# Reshaping a minibinder against a bacterial protein-tyrosine-phosphatase

The target was a bacterial protein-tyrosine-phosphatase, possibly one domain of a larger protein. Its site combined a helical face (Val49, His50, Ala52, Leu53 and Arg56), the preceding loop around Leu44, and loops around Tyr9 and Leu112.

Target sequence: MLFLCTGNYYRSRFAEAYFRHLASERGLEWDADSSGLRPDPRNLGNLSVHTALECRRLSIAVDARPARVTSASDFRAASHVVAVKESEHRPLMRELFPDWEARVEYWEVHDLDIATPERTLAHLRTEVERLVERLESDGTSTSHP

Starting binder, 63 residues: MRKVKLETKKGILEKELSEEELKELENGEPVVFKDKNGIEYAIRLVDGKLYAIDLADPSNPIN

All structures and binding effects were predicted from modelled interfaces, and none was measured.

## Round 1: E29W+N63I

A first look, at E29W+N63I, showed little change in predicted binding. Binder Trp29 traded a salt bridge to target Arg56 for packing against Ala52, Arg56 and Val62, while binder Ile63 lost the asparagine's hydrogen bonds. Gain and loss may have cancelled, and the starting design remained the current lead.

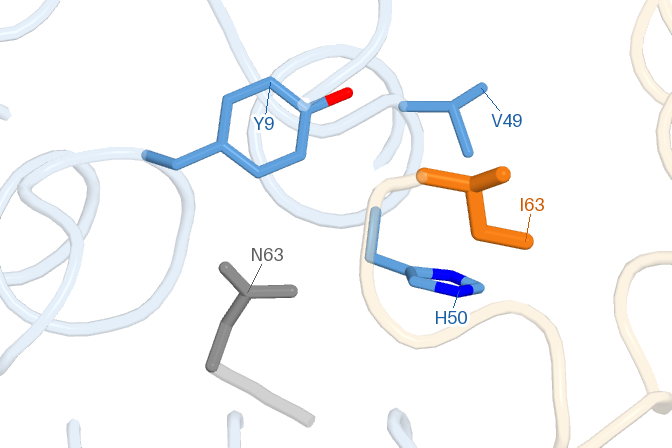
N63I near target Tyr9, Val49 and His50, with the old binder laid onto the new pose (old side chain gray, new orange, target blue). Throughout, dashed lines are the polar contacts of just the one model drawn; some don't hold up in repeat predictions, and the text doesn't count them.

## Round 2: V46L+L55R

The bottom line on V46L+L55R was far poorer predicted binding. Binder Val46 had rested against target Leu44 and Gly45, and binder Leu55 against target His50 and Leu53. Added bulk or charge may have disrupted that packing, but the variant could not be placed reliably.

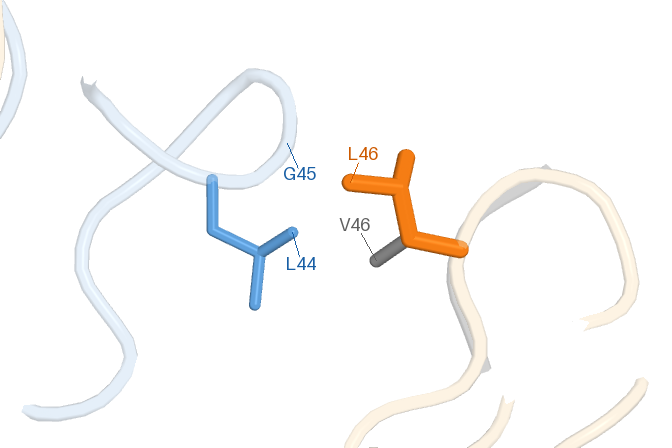
V46L beside target Leu44 and Gly45, with the variant laid onto the earlier pose.

## Round 3: P30Q+A42L

The thing to know about P30Q+A42L is that it greatly weakened the modelled interaction. No dependable pose emerged. Binder Pro30 had fitted against target Ala52 and Leu53, and binder Ala42 against target Val49, so longer side chains plausibly crowded the helix.

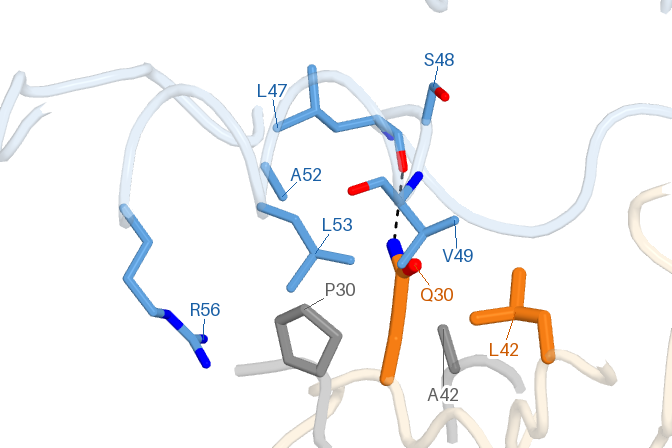
P30Q+A42L with target Val49, Ala52, Leu53 and Arg56.

## Round 4: E29R+L55F+N60R+I62V

For predicted binding, E29R+L55F+N60R+I62V was harmful. Binder Glu29 had paired with target Arg56, which an arginine could repel, and binder Ile62 had touched target Asp111 and Asp113. With an uncertain pose and four replacements, the cause stayed open.

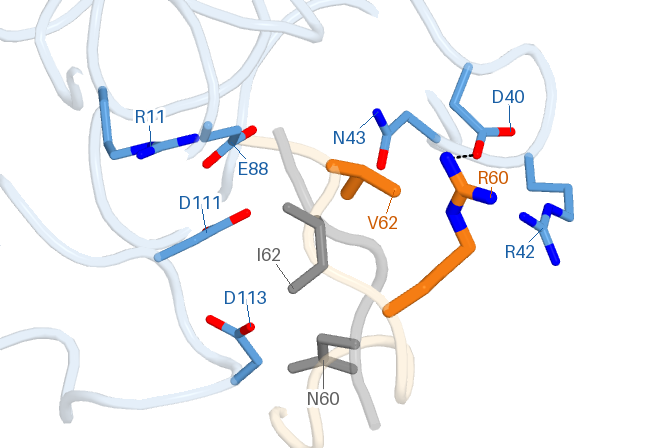
I62V+N60R near target Asn43, Asp111 and Asp113.

## Round 5: Y51M+N63M

Y51M+N63M in the binder left predicted binding about as it was. Binder Met51 still covered target Leu44, suggesting that an aromatic ring was dispensable. Binder Met63 lost the hydrogen bond to target Asn43 but added packing against Tyr10 and Leu112. Neither replacement was kept.

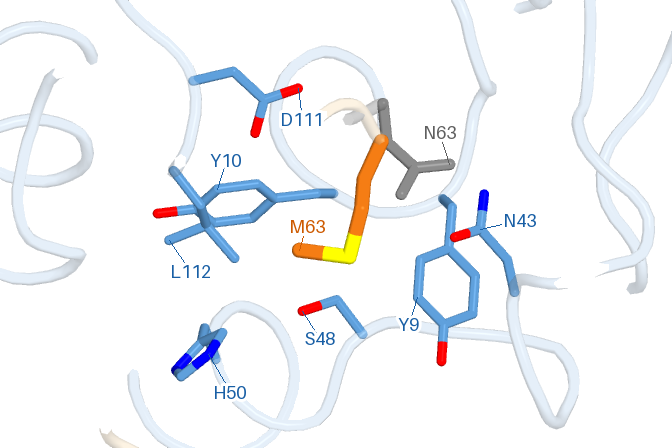
N63M among target Tyr9, Tyr10, Asn43 and Leu112.

## Round 6: R44K+I62H

Introducing R44K+I62H greatly increased predicted affinity, and this variant became the current lead. Like the arginine, binder Lys44 touched target Val49 and hydrogen-bonded to the backbone of target Leu44 and Leu47, but it also bonded to target Tyr9. Its compact ammonium group may have suited this cluster of oxygens.

Binder His62 exchanged packing against target Asp111 and Asp113 for a backbone hydrogen bond to Asn43. Removing a greasy side chain from beside those carboxylates could also have helped.

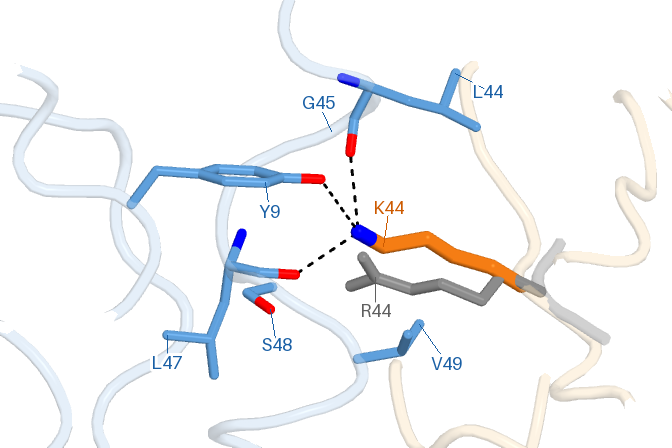
R44K with target Tyr9, Leu44, Leu47 and Val49.

## Round 7: N60D+N63W

N60D+N63W was worth a look because predicted binding hardly moved. Binder Trp63 left target Thr6 and Asp111 for Tyr9 and Leu44, and binder Asp60 made no lasting contact. The tail apparently had comparable alternative arrangements, and the current lead stood.

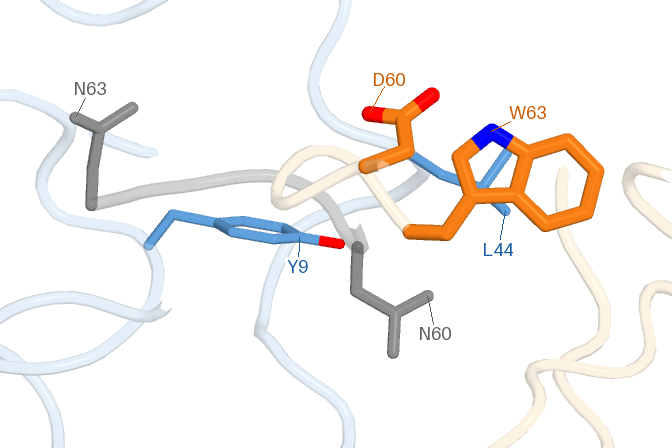
N63W+N60D near target Tyr9 and Leu44, with the old binder laid onto the new pose.

## Round 8: E29F+K34I

The verdict on E29F+K34I was improved predicted binding, and both replacements were carried forward. Binder Phe29 settled against target Ala64, while binder Glu24 took over the salt bridge to target Arg56. The design may thus have gained nonpolar contact without sacrificing charge pairing. Binder residue 34 stayed off the interface, though an indirect contribution was possible.

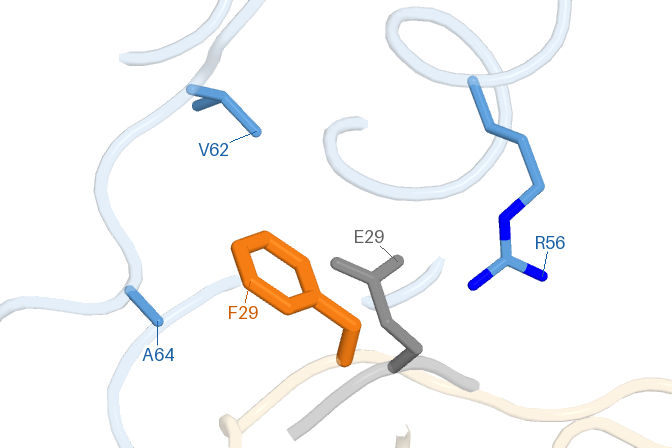
E29F with target Arg56, Val62 and Ala64.

## Round 9: K44E+L55R+H62F+N63E

What mattered about K44E+L55R+H62F+N63E was that it sharply weakened the modelled interaction. Binder Glu44 lost the bonds to the backbone of target Leu44 and Leu47, probably because a carboxylate cannot donate hydrogen bonds to carbonyls. The pose shifted, and binder Pro30 left target Leu53 and Arg56. New contacts from binder Arg55, Phe62 and Glu63 evidently did not compensate.

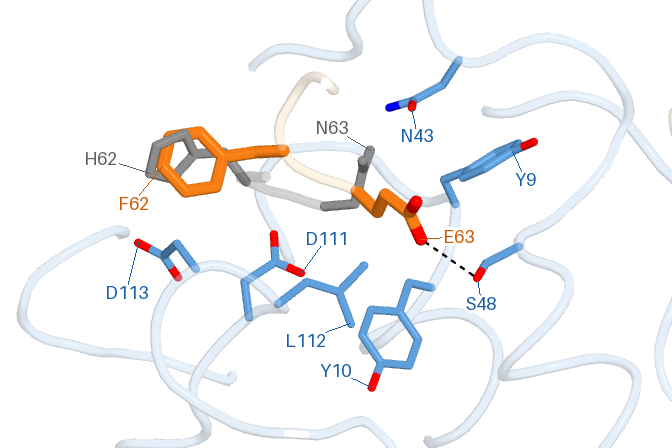
N63E+H62F among target Tyr9, Tyr10, Asp111 and Asp113.

## Round 10: K23R+E24D

For computed binding, K23R+E24D was detrimental. Binder Asp24 preserved the salt bridge to target Arg56, and binder residue 23 made no stable contact in either form. The contacts did not explain the decline.

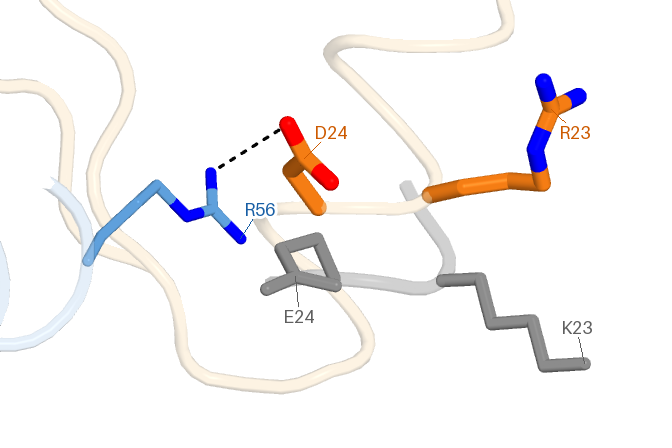
E24D+K23R with target Arg56.

## Round 11: K44R+P61L

K44R+P61L in the binder weakened predicted binding severely. Binder Arg44 kept the lysine's hydrogen-bond partners, including target Tyr9, but no longer packed against target Leu44. The Tyr9 bond alone was therefore unlikely to explain round 6. Binder residue 61 had no persistent contact before or after, although losing proline may have loosened the tail.

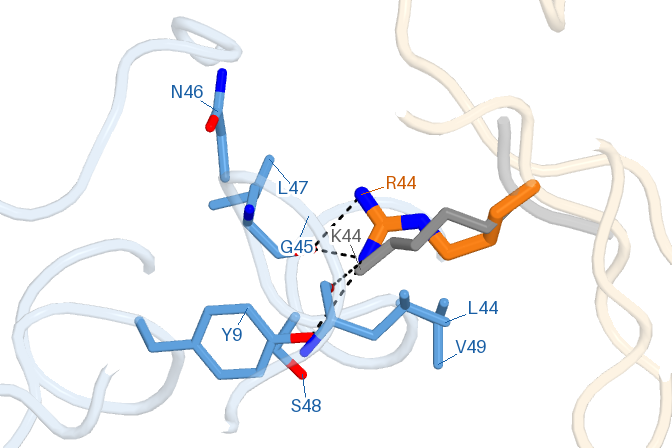
K44R with target Tyr9, Leu44, Leu47 and Val49.

## Round 12: E24D+P30W+P58L+N63H

Introducing E24D+P30W+P58L+N63H greatly decreased predicted affinity and left no trustworthy pose. Binder Pro30 had nestled against target Val49, Ala52 and Leu53, whereas binder Pro58 and Asn63 had only grazed the target. That made the bulky tryptophan a likely, though unproven, culprit.

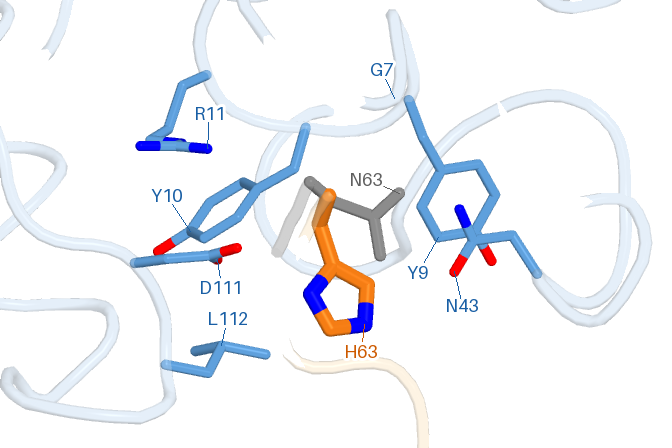
N63H near target Tyr9, Tyr10, Asn43 and Asp111.

## Round 13: F29Y+I53M+L55F+N60Q

F29Y+I53M+L55F+N60Q deserved a look because it badly impaired predicted binding. Each new side chain found a contact: binder Tyr29 and Gln60 made hydrogen bonds, Met53 met target Leu44, and binder Phe55 reached target Val49. Yet binder Lys44 lost target Val49, and binder Pro30 lost target Leu53 and Arg56. The larger residues may have displaced more valuable packing.

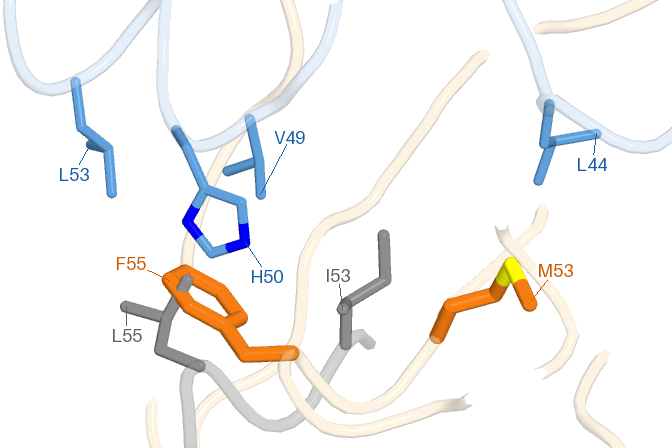
L55F+I53M with target Leu44, Val49, His50 and Leu53.

## Round 14: T8S+E24D+L50Y+N60E

The bottom line on T8S+E24D+L50Y+N60E was better predicted binding, making it the current lead. Binder Asn60 had only brushed target Asn43, whereas Glu60 lay against target Leu112, as did binder Pro58. Binder Phe29 moved from target Ala64 to Arg56, and binder Leu55 regained target His50.

Binder Asp24 kept the salt bridge, while Ser8 and Tyr50 made no steady contact with the target. Since E24D had also accompanied losses, the benefit probably depended on the other replacements.

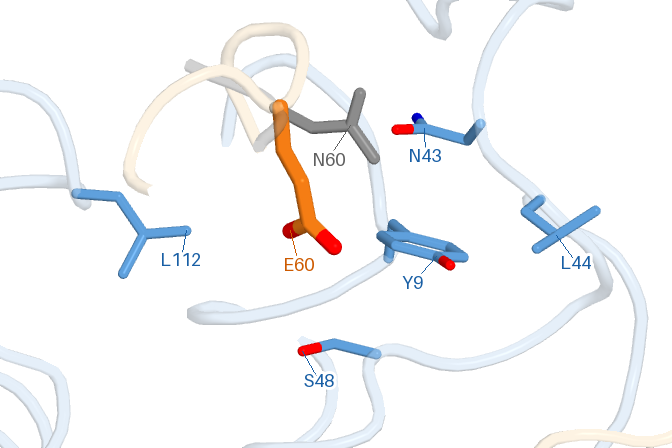
N60E with target Tyr9, Asn43 and Leu112.

## Round 15: K3L+L6M

The thing to know about K3L+L6M is that it left the modelled interaction essentially alone. Both positions lay on the binder's first strand and engaged the target neither before nor after. The pair was not retained.

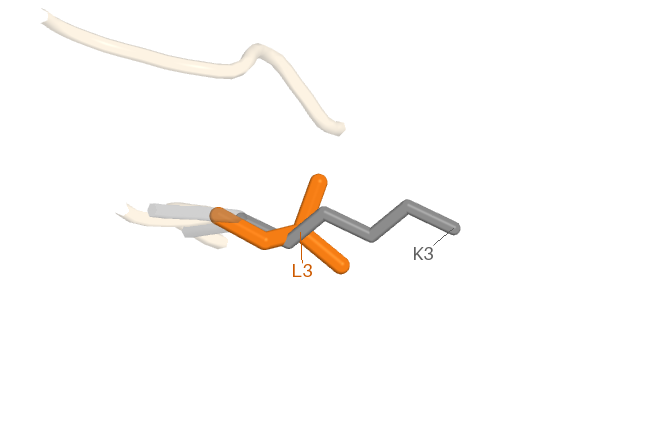
K3L, with no target residue close enough to draw.

## Round 16: V32W+V46S

For predicted binding, V32W+V46S was very harmful. Binder Val32 had touched only target Leu53, while Trp32 spread across the helix, and binder Ser46 bonded to the backbone of target Gly45. However, the pose shifted, and target Arg56 lost binder Asp24 and Phe29. The indole may have acted as a wedge.

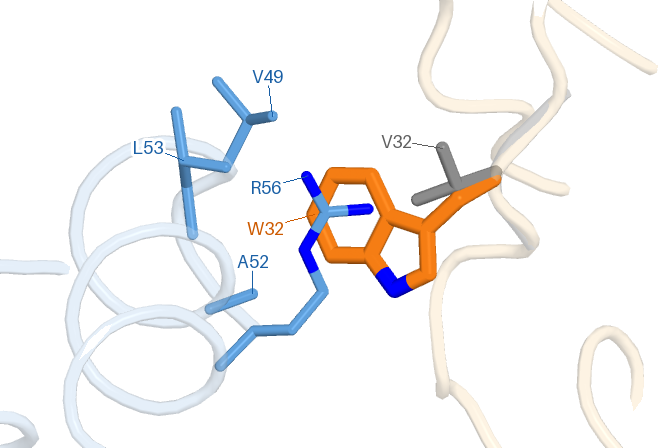
V32W with target Val49, Ala52, Leu53 and Arg56, the old binder laid onto the new pose.

## Round 17: P30M+V32W+P58L+N63T

Introducing P30M+V32W+P58L+N63T lowered predicted affinity. Binder Trp32 again reached target Arg56 as binder Asp24 and Phe29 let go of it, supporting the wedge interpretation. But binder Met30 also lost target Leu53, binder Leu58 left target Leu112, and binder Thr63 lost bonds to target Arg11 and Asn43.

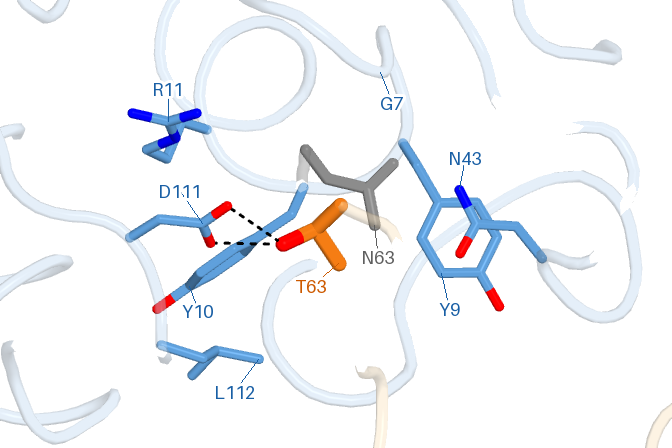
N63T among target Tyr9, Arg11, Asn43 and Asp111.

## Round 18: Y51I+I53T

Y51I+I53T merited attention because it strongly impaired predicted binding. Binder Tyr51 and Ile53 had both packed against target Leu44, which their smaller successors scarcely reached. Given the tolerance of Met51 in round 5, nonpolar reach seemed more important than aromaticity.

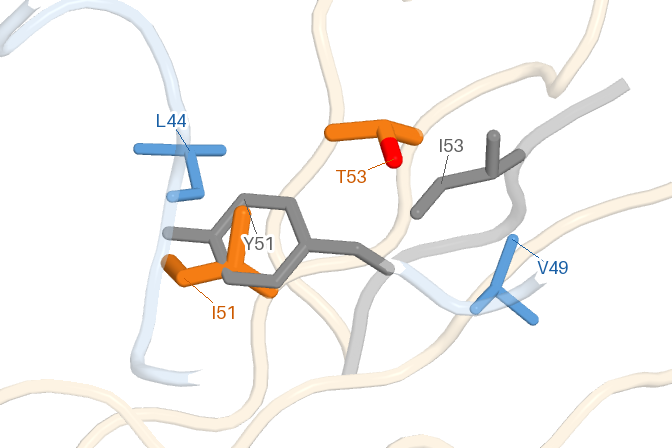
I53T+Y51I with target Leu44 and Val49.

## Round 19: A42M+L55F

The verdict on A42M+L55F was far poorer predicted binding. The variant had no reliable pose. Binder Ala42 and Leu55 had together covered target Val49, His50 and Leu53, and enlarging both probably overfilled the space against that helix.

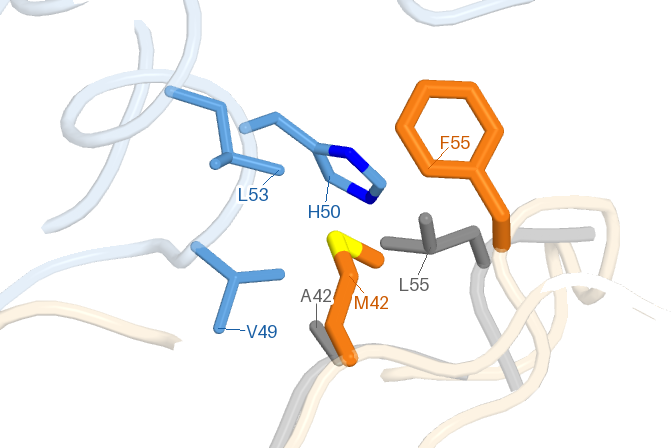
L55F+A42M with target Val49, His50 and Leu53.

## The design with T8S+E24D+E29F+K34I+R44K+L50Y+N60E+I62H

The best design came from round 14 and included the replacements from rounds 6 and 8. Its predicted binding was far better than the starting binder's, and its interface was modelled with confidence.

Final sequence: MRKVKLESKKGILEKELSEEELKDLENGFPVVFIDKNGIEYAIKLVDGKYYAIDLADPSEPHN

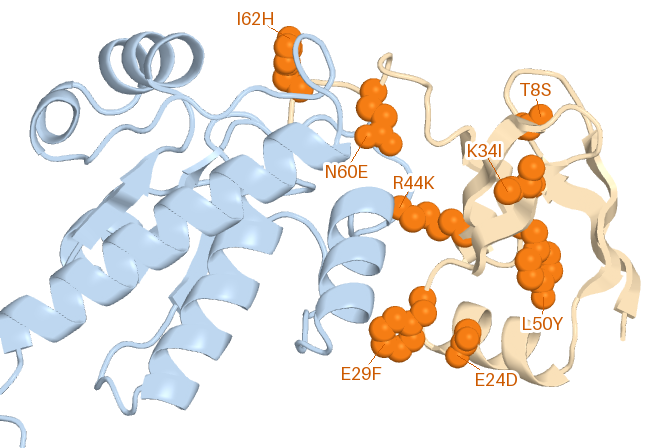
The final complex, with the target pale blue, the binder pale orange and the changed side chains as orange spheres.

## What this target wants from a binder

Replacements always came in groups, so preferences at single positions were inferences. The predictions favored lysine at binder position 44, bonding to target Tyr9 and the backbone of Leu44 and Leu47. They also favored enough nonpolar reach to cover target Leu44, supplied by binder Val46, Tyr51 and Ile53.

Against the target helix, they favored the modest nonpolar side chains of binder Pro30, Val32, Ala42 and Leu55. Every variant that enlarged one of these fared worse. Target Arg56 was best served by an acidic residue at binder position 24 with Phe29 alongside. The best tail carried Pro58 and Glu60 against target Leu112, followed by binder Pro61 and His62, while position 63 tolerated several side chains.

The predictions argued against reversing the charge at binder position 44, shortening the side chains around target Leu44, and adding bulk that gained contacts at the expense of the close fit against the helix.